# Designing a nanobody against a cupin domain protein

The target is a bacterial cupin domain-containing protein.

Target sequence: MDVKLKHLESIPAYRGPHAIEGIRFRPAGSALGVSAWGMNVLEIDAGCTHYPEHDHAGDGQEEVYVVLRGSARLRVGDHETELVEGDLVRVGPDTVRKILPGDRGVTVLALGGTPGKVFESSLG

Starting nanobody, numbered sequentially along the chain: QVQLQESGGGLVQPGGSLRLSCAASGTNVGGSVMGWYRQAPGKERELVASITPFGTTIYAESVEGRFTISRDNVKNTLYLQMNSLKPEDTAMYYCRDDIYDSWGQGTQVTVSS

Predicted structure:
């Protein structure tokens, strides 16, 4: 039966040469074998500002961030939006964004995909 | 399944240039941590260059200023531009997807007069 289950914290954090102190990047999509979209969990400790400002202009991917625990501020240009647990935010490919952790840190589920490739579903 | 195929190796004189390519499938090179590694005879495999989805790069001290890692997200291909090649750059060069822990089969680079 092709069913895979993972606890979030059981997915090993990336430990390669780009690992950043205060950040755990957990490649959830890889751990689950997801091939249809990008899926990662990002844990940023309180006070850590090292998560890079970035966009996805190079690969054309839109992203949705879901705050699973804690809080964050999403910075786009001169604007900051506070994100709290349960918030979902979509960021388009060309929009430069920075995620900053709140006072208790943040755990974010990041989902990525190519605009225009509609996932068609049935009910159930 | 991630599959990585290197090409572009060969024999070159000192001071010459080569561009290595790594064609990828089963992964998105723009969305992963991609790297070039090399292994010379009798030595351990070492990191040469690595790039993140954010464009952040790391280079081995021995190649900094001479080698450039890059990618083409449309062709889903990772590159290593190698300039000012030296005999000590002689090695088998491997492409790696650090997130999926997947390796290519390698392409030989030989720098000799």
């Amino acid at each position: 039966m092709d069913v895979k289950l993972k606890h979030l914290e059981s997915i090993p954090a990336y430990r390669g040469p780009h690992a950043i102190e205060g950040i755990r990047f957990r490649p959830a999509g890889s751990a689950l074998g997801v091939s249809a979209w990008g899926m990662n969990v990002l844990e940023i400790d309180a006070g850590c500002t090292h998560y890079p400002e970035h966009d996805h202009a190079g690969d054309g991917q839109e992203e949705v961030y879901v705050v699973l625990r804690g809080s964050a501020r999403l910075r786009v240009g001169d604007h900051e939006t506070e994100l709290v647990e349960g918030d979902l935010v979509r960021v388009g490919p060309d929009t430069v964004r920075k995620i900053l952790p709140g006072d208790r840190g943040v755990t974010v589920l990041a989902l990525g995909g190519t605009p225009g490739k509609v996932f068609e579903s049935s009910l159930g | 399944q991630v599959q990585l195929q290197e090409s572009g190796g060969g024999l070159v004189q000192p001071g010459g240039s080569l561009r290595l390519s790594c064609a990828a499938s089963g992964t998105n090179v723009g969305g992963s941590v991609m790297g070039w590694y090399r292994q010379a005879p009798g030595k351990e495999r070492e990191l040469v260059a690595s790039i993140t989805p954010f464009g952040t790069t790391i280079y081995a001290e021995s190649v900094e200023g001479r080698f450039t890692i890059s990618r083409d997200n449309v062709k889903n291909t990772l590159y290593l531009q190698m300039n000012s090649l030296k005999p000590e750059d002689t090695a088998m060069y491997y492409c790696r997807d650090d997130i999926y822990d997947s390796w290519g089969q390698g392409t030989q680079v030989t720098v000799s007069s």

All structures and binding outcomes here are computed predictions, not measurements.

## 1. S50R

How does S50R alter the interaction between binder and target?

Result: The predicted interaction is greatly diminished. Serine 50, in the binder's CDR2, hydrogen-bonds to target H18. With arginine there, no reliable pose emerges, perhaps because the long, charged side chain cannot fit where serine does.

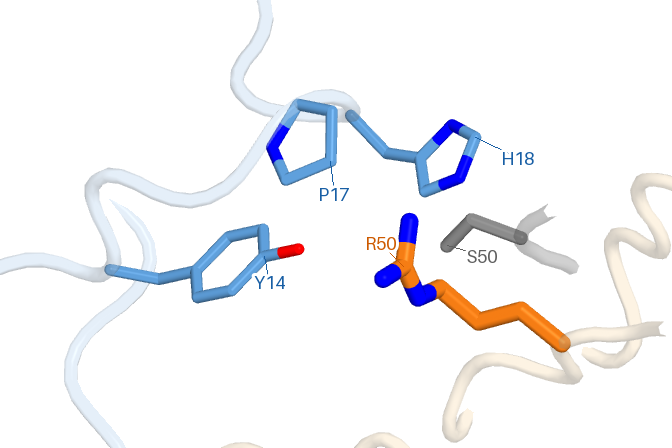
S50R near target Y14, P17 and H18, with the old side chain gray, the new one orange and target residues blue. Here and below, any dashes link polar atoms that lie close in one sampled model; the text follows the consensus of the predictions, so the two can differ.

## 2. F54L

Would F54L hurt the binder's grip?

Result: Yes, it is predicted to weaken binding. The binder's CDR2 phenylalanine rests against target Y51, P52 and H54, while the leucine variant has no dependable placement. Leucine is still hydrophobic, but these rings probably favor a broad, flat partner.

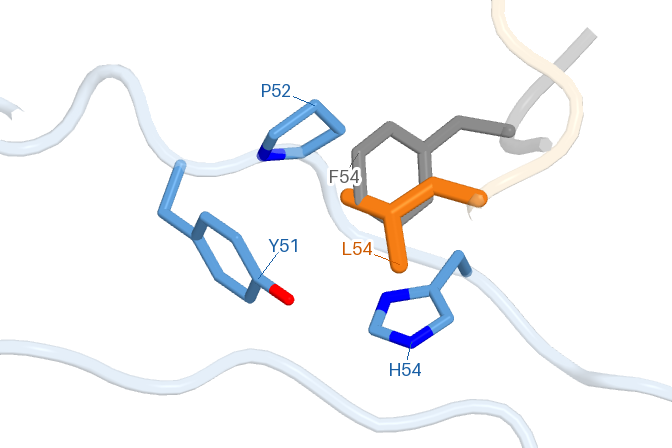
F54L beside target Y51, P52 and H54.

## 3. T57L

Is T57L a gain-of-affinity replacement?

Result: No, predicted affinity is about the same. The pose shifts, but this CDR2 residue only grazes target H18 as either threonine or leucine, so the added hydrophobic surface seems to go unused. The starting sequence remains the best design so far.

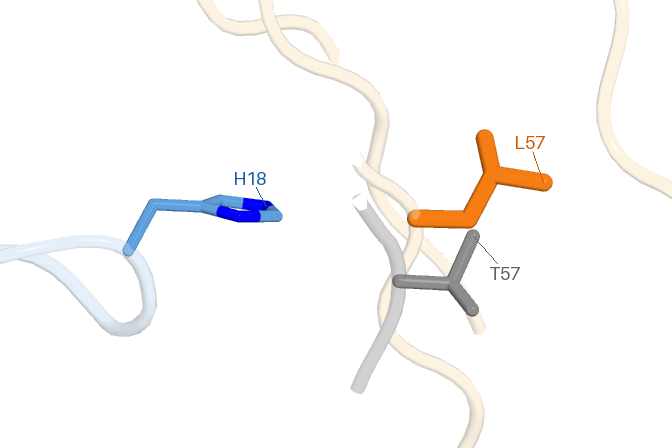
T57L beside target H18.

## 4. S50Y

What does S50Y do to the interaction?

Result: The modelled interaction is diminished. Tyrosine keeps a hydroxyl, but holds it much farther from the backbone than the serine that bonds to target H18. The variant's pose is uncertain, again suggesting too much bulk.

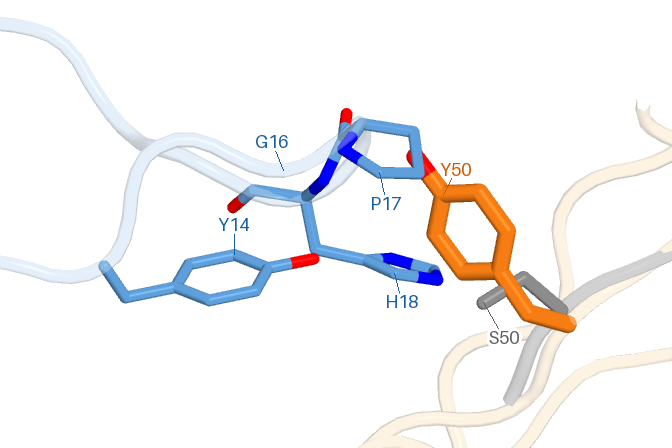
S50Y laid onto the earlier design's pose, near target Y14, G16, P17 and H18.

## 5. F54H

Would the F54H variant loosen the binder's hold?

Result: Yes, weaker binding is expected. Histidine preserves a flat ring in CDR2, yet no convincing pose is found. Smaller and more polar than phenylalanine, it is probably a poorer match for target Y51, P52 and H54.

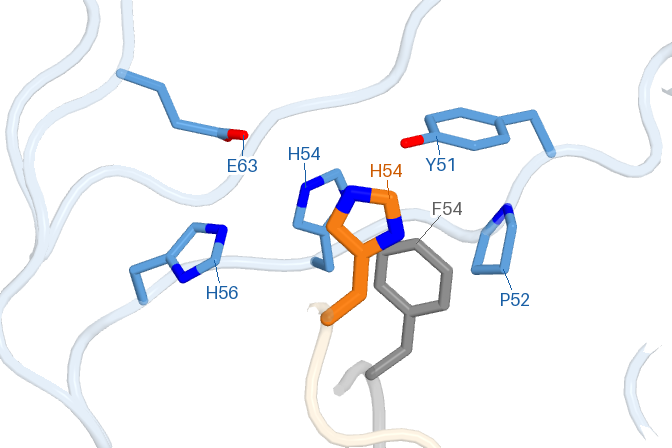
F54H near target Y51, P52, H54, H56 and E63.

## 6. N28G

Does N28G raise affinity?

Result: No, computed affinity is essentially unchanged. This CDR1 asparagine brushes target D59 and Q61, and glycine makes no consistent contact. Those light touches apparently contribute little, and the binder keeps N28.

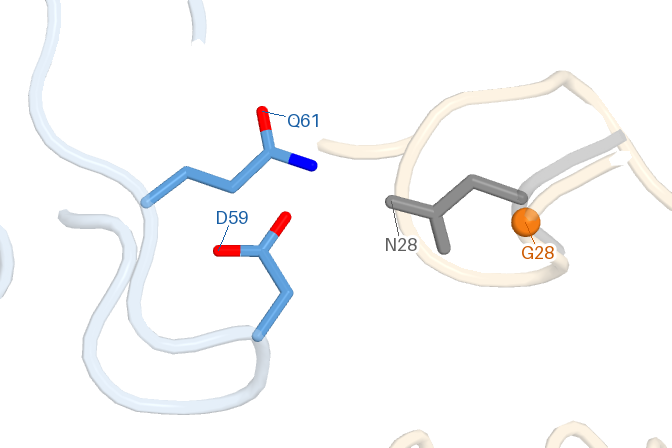
N28G near target D59 and Q61.

## 7. G30R

How does G30R affect the interaction?

Result: The predicted interaction weakens. Glycine 30 in CDR1 lies at the fringe of target D59. Arginine could in principle pair with that acid, but the variant cannot be placed reliably. The loop may need glycine's small size or backbone freedom.

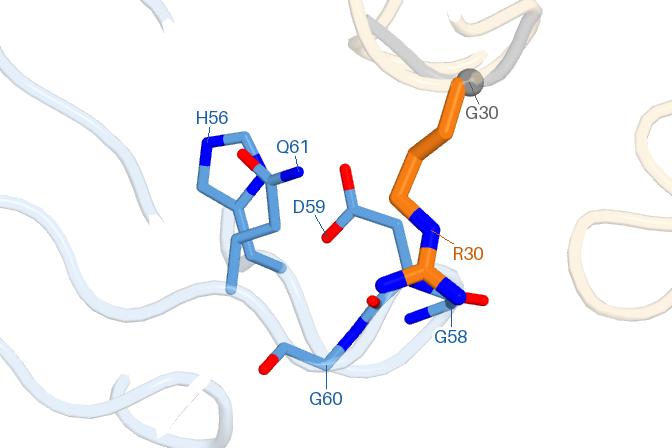
G30R laid onto the earlier design's pose, near target H56, G58, D59, G60 and Q61.

## 8. T56Y

Would T56Y hurt the binder's grip?

Result: Yes, modelled binding is far weaker. This CDR2 threonine makes only glancing contact with target H18, and the tyrosine variant lacks a credible pose. So light a contact does not explain so large a loss, though the ring might crowd neighboring residues.

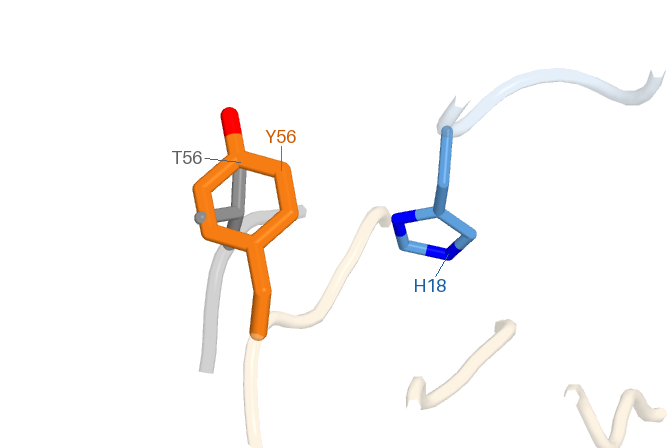
T56Y beside target H18.

## 9. I58T

Is I58T a gain-of-affinity replacement?

Result: No, it reduces predicted affinity. The binder's CDR2 isoleucine lies against target P17 and H18, and threonine leaves the pose in doubt. Shorter and more polar, it probably covers those rings less well.

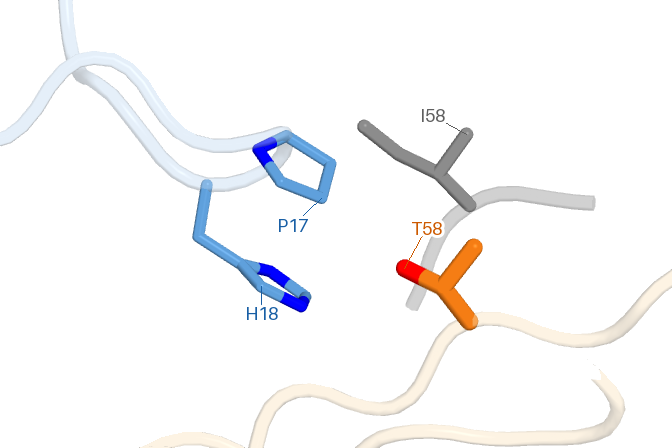
I58T beside target P17 and H18.

## 10. T52I

How does T52I change the interaction?

Result: The computed interaction is diminished. Threonine 52 in CDR2 sits against target H18, whereas the isoleucine variant finds no trustworthy pose. The replacement removes a hydroxyl and adds hydrocarbon, so this spot beside the histidine may prefer a compact polar group.

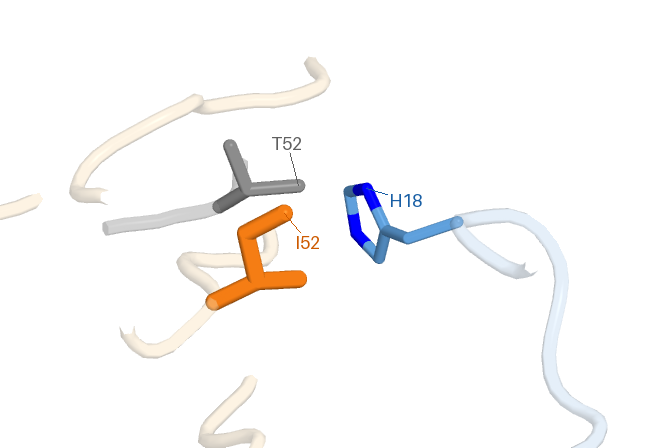
T52I beside target H18.

## 11. S50N

Would S50N weaken the binder's hold?

Result: Yes, binding is predicted to fall. Asparagine can form hydrogen bonds, but no reliable pose shows it taking over serine's bond to target H18. Even modest growth at this CDR2 position may spoil the geometry.

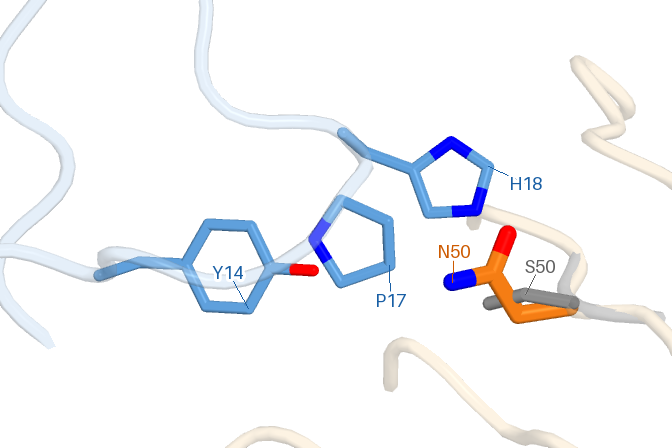
S50N laid onto the earlier design's pose, near target Y14, P17 and H18.

## 12. N28Y

Does N28Y improve affinity?

Result: No, predicted affinity stays about level. Where the CDR1 asparagine skims target D59 and Q61, tyrosine settles against target W37 and G38. The backbone of binder G31 also gains a hydrogen bond to target N40. New contacts do not guarantee a better design, and this replacement is not kept.

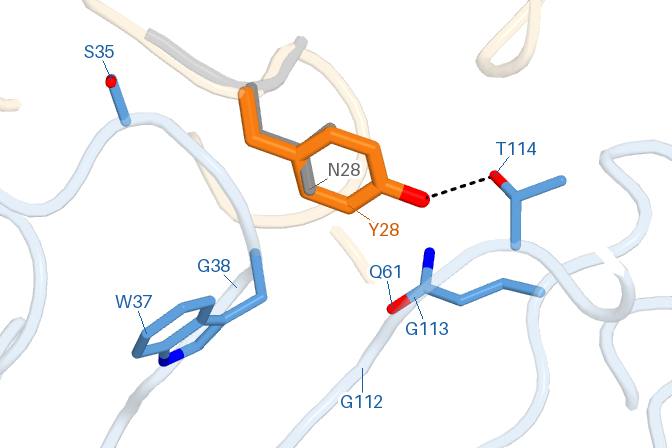
N28Y with the old binder laid onto the new pose, near target S35, W37, G38, Q61 and T114.

## 13. S50H

What does S50H do to the interaction?

Result: The modelled interaction weakens. Histidine puts a ring where serine bonds to target H18, and the binder's placement becomes uncertain. Arginine, tyrosine, asparagine and histidine differ in chemistry but all exceed serine in size, which points to limited room.

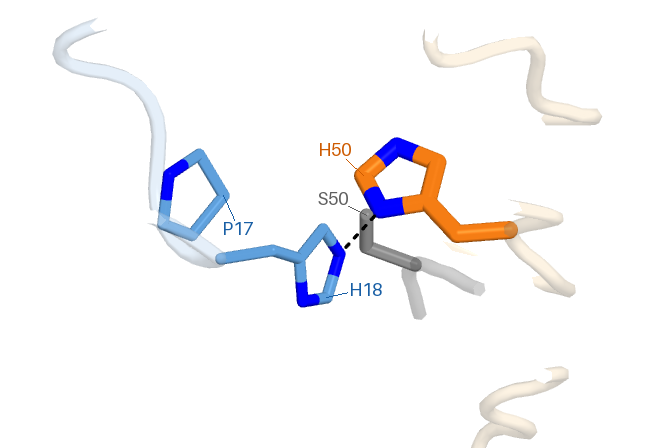
S50H beside target P17 and H18.

## 14. V33A

Would V33A hurt the binder's grip?

Result: Yes, a weaker grip is expected. Valine 33 in CDR1 leans on target Y14, and the alanine variant has no dependable pose. Trimming the side chain probably removes useful hydrophobic contact with that ring. The starting sequence is still the best design so far.

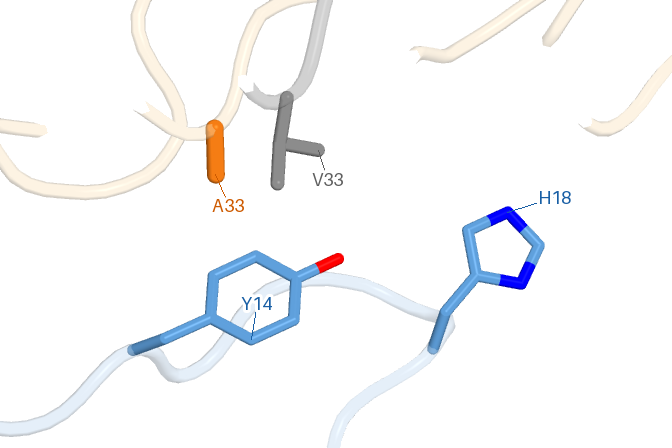
V33A near target Y14 and H18.

## 15. Y100T

Is Y100T a gain-of-affinity replacement?

Result: Yes, predicted affinity improves. The CDR3 tyrosine presses against target S30, which threonine only brushes. Elsewhere, binder N28 now packs against target W37, binder T56 meets target P52, and the backbone of binder G31 hydrogen-bonds to target N40.

The smaller residue may let the other loops settle more closely. Similar CDR1 contacts bring no gain in step 12, however, so they are not a full explanation. The Y100T variant becomes the best design so far.

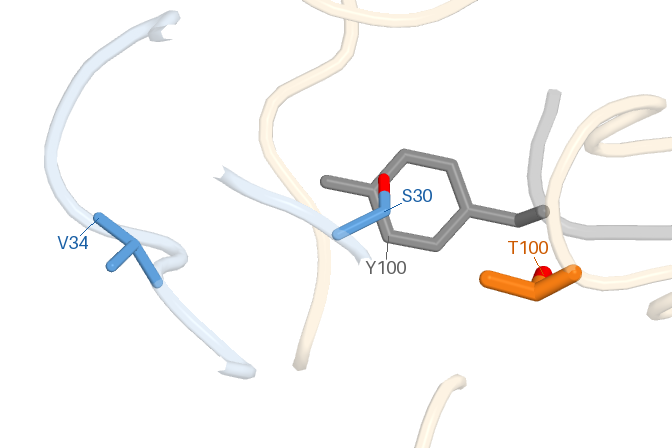
Y100T near target S30 and V34.

## 16. T52N

How does adding T52N alter the interaction?

Result: The predicted interaction is enhanced. Asparagine keeps threonine's packing against target H18 and adds a hydrogen bond to it. That bond plausibly outweighs the contacts lost between binder T56 and target P52, and between the binder's framework R71 and target D59. Isoleucine's side chain, tried in step 10, cannot make such a bond. T52N is carried forward with Y100T.

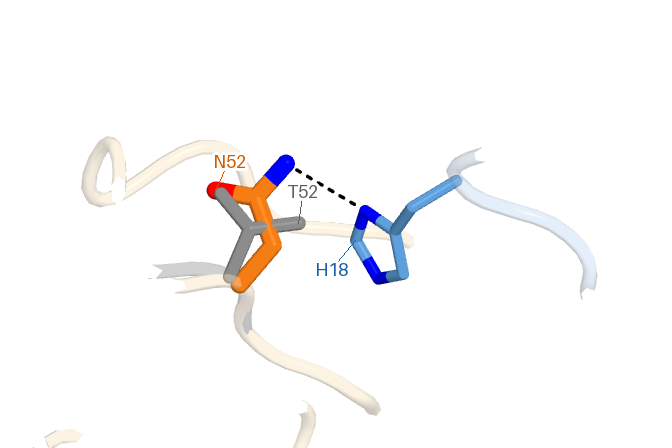
T52N beside target H18.

## 17. I58V

Would I58V loosen the binder's hold?

Result: Yes, modelled binding weakens. Valine still meets target H18 but loses isoleucine's contact with target P17. Since both valine and threonine fall short, this CDR2 position seems to need reach as well as hydrophobic character. The binder keeps I58.

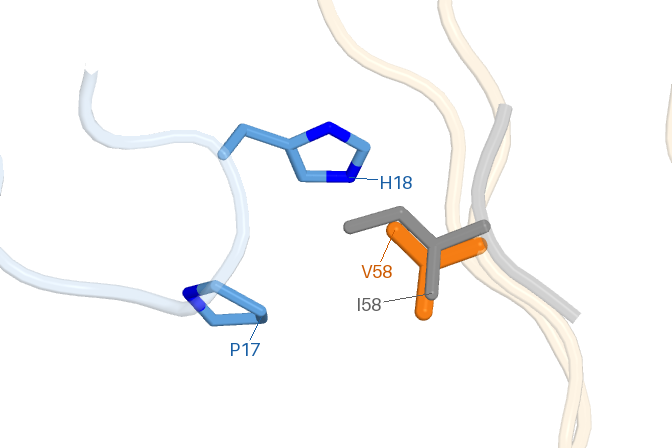
I58V beside target P17 and H18.

## 18. N52D

Does N52D raise affinity?

Result: Yes, computed affinity rises. Like asparagine, aspartate packs against target H18 and hydrogen-bonds to it. In addition, binder S50 now packs against that histidine, and binder F54 reaches target I20. The negatively charged carboxylate may be a stronger hydrogen-bond acceptor for histidine while keeping nearly the same shape. The replacement is kept.

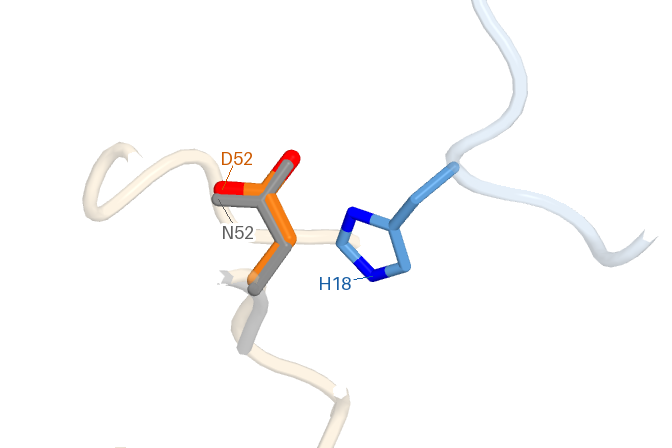
N52D beside target H18.

## What this target wants from a binder

The best design overall carries Y100T and T52D, the latter reached by way of asparagine. Its predicted binding is far better than the starting nanobody's, and its interface is modelled with confidence.

Final sequence: QVQLQESGGGLVQPGGSLRLSCAASGTNVGGSVMGWYRQAPGKERELVASIDPFGTTIYAESVEGRFTISRDNVKNTLYLQMNSLKPEDTAMYYCRDDITDSWGQGTQVTVSS

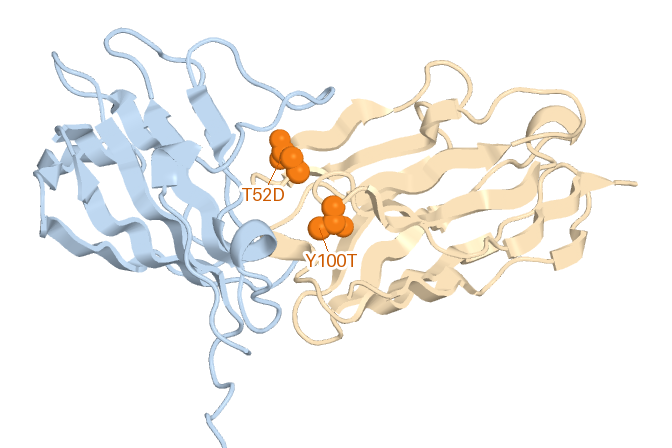
The final complex, with the target pale blue, the binder pale orange and side chains that differ from the start shown as orange spheres.

The predictions favor a close fit around target H18, supplied mainly by CDR2. They prefer a small serine at binder position 50 and a short hydrogen-bonding side chain at 52, with aspartate the best of those tried. At binder position 58, they favor isoleucine, which spans target P17 and H18.

Hydrophobic contacts support this center. Phenylalanine is preferred at binder position 54, where it meets target I20, L42, Y51, P52 and H54. Valine at binder position 33 covers target Y14 and H18. In CDR3, threonine is favored over tyrosine at 100.

Other contacts in the final model are not tested by replacement. Binder D98 hydrogen-bonds to target Y14, and binder I99 lies against target Y14, P27 and S30. The backbones of binder G31, P53 and N73 bond to target N40, H56 and D59, respectively, and binder R71 forms a salt bridge with target D59.

On the binder, the predictions argue against enlarging S50, putting bulky residues at 30 or 56, placing isoleucine at 52, or shrinking V33, F54 or I58. Positions 28 and 57 tolerate the replacements tried but offer no predicted gain.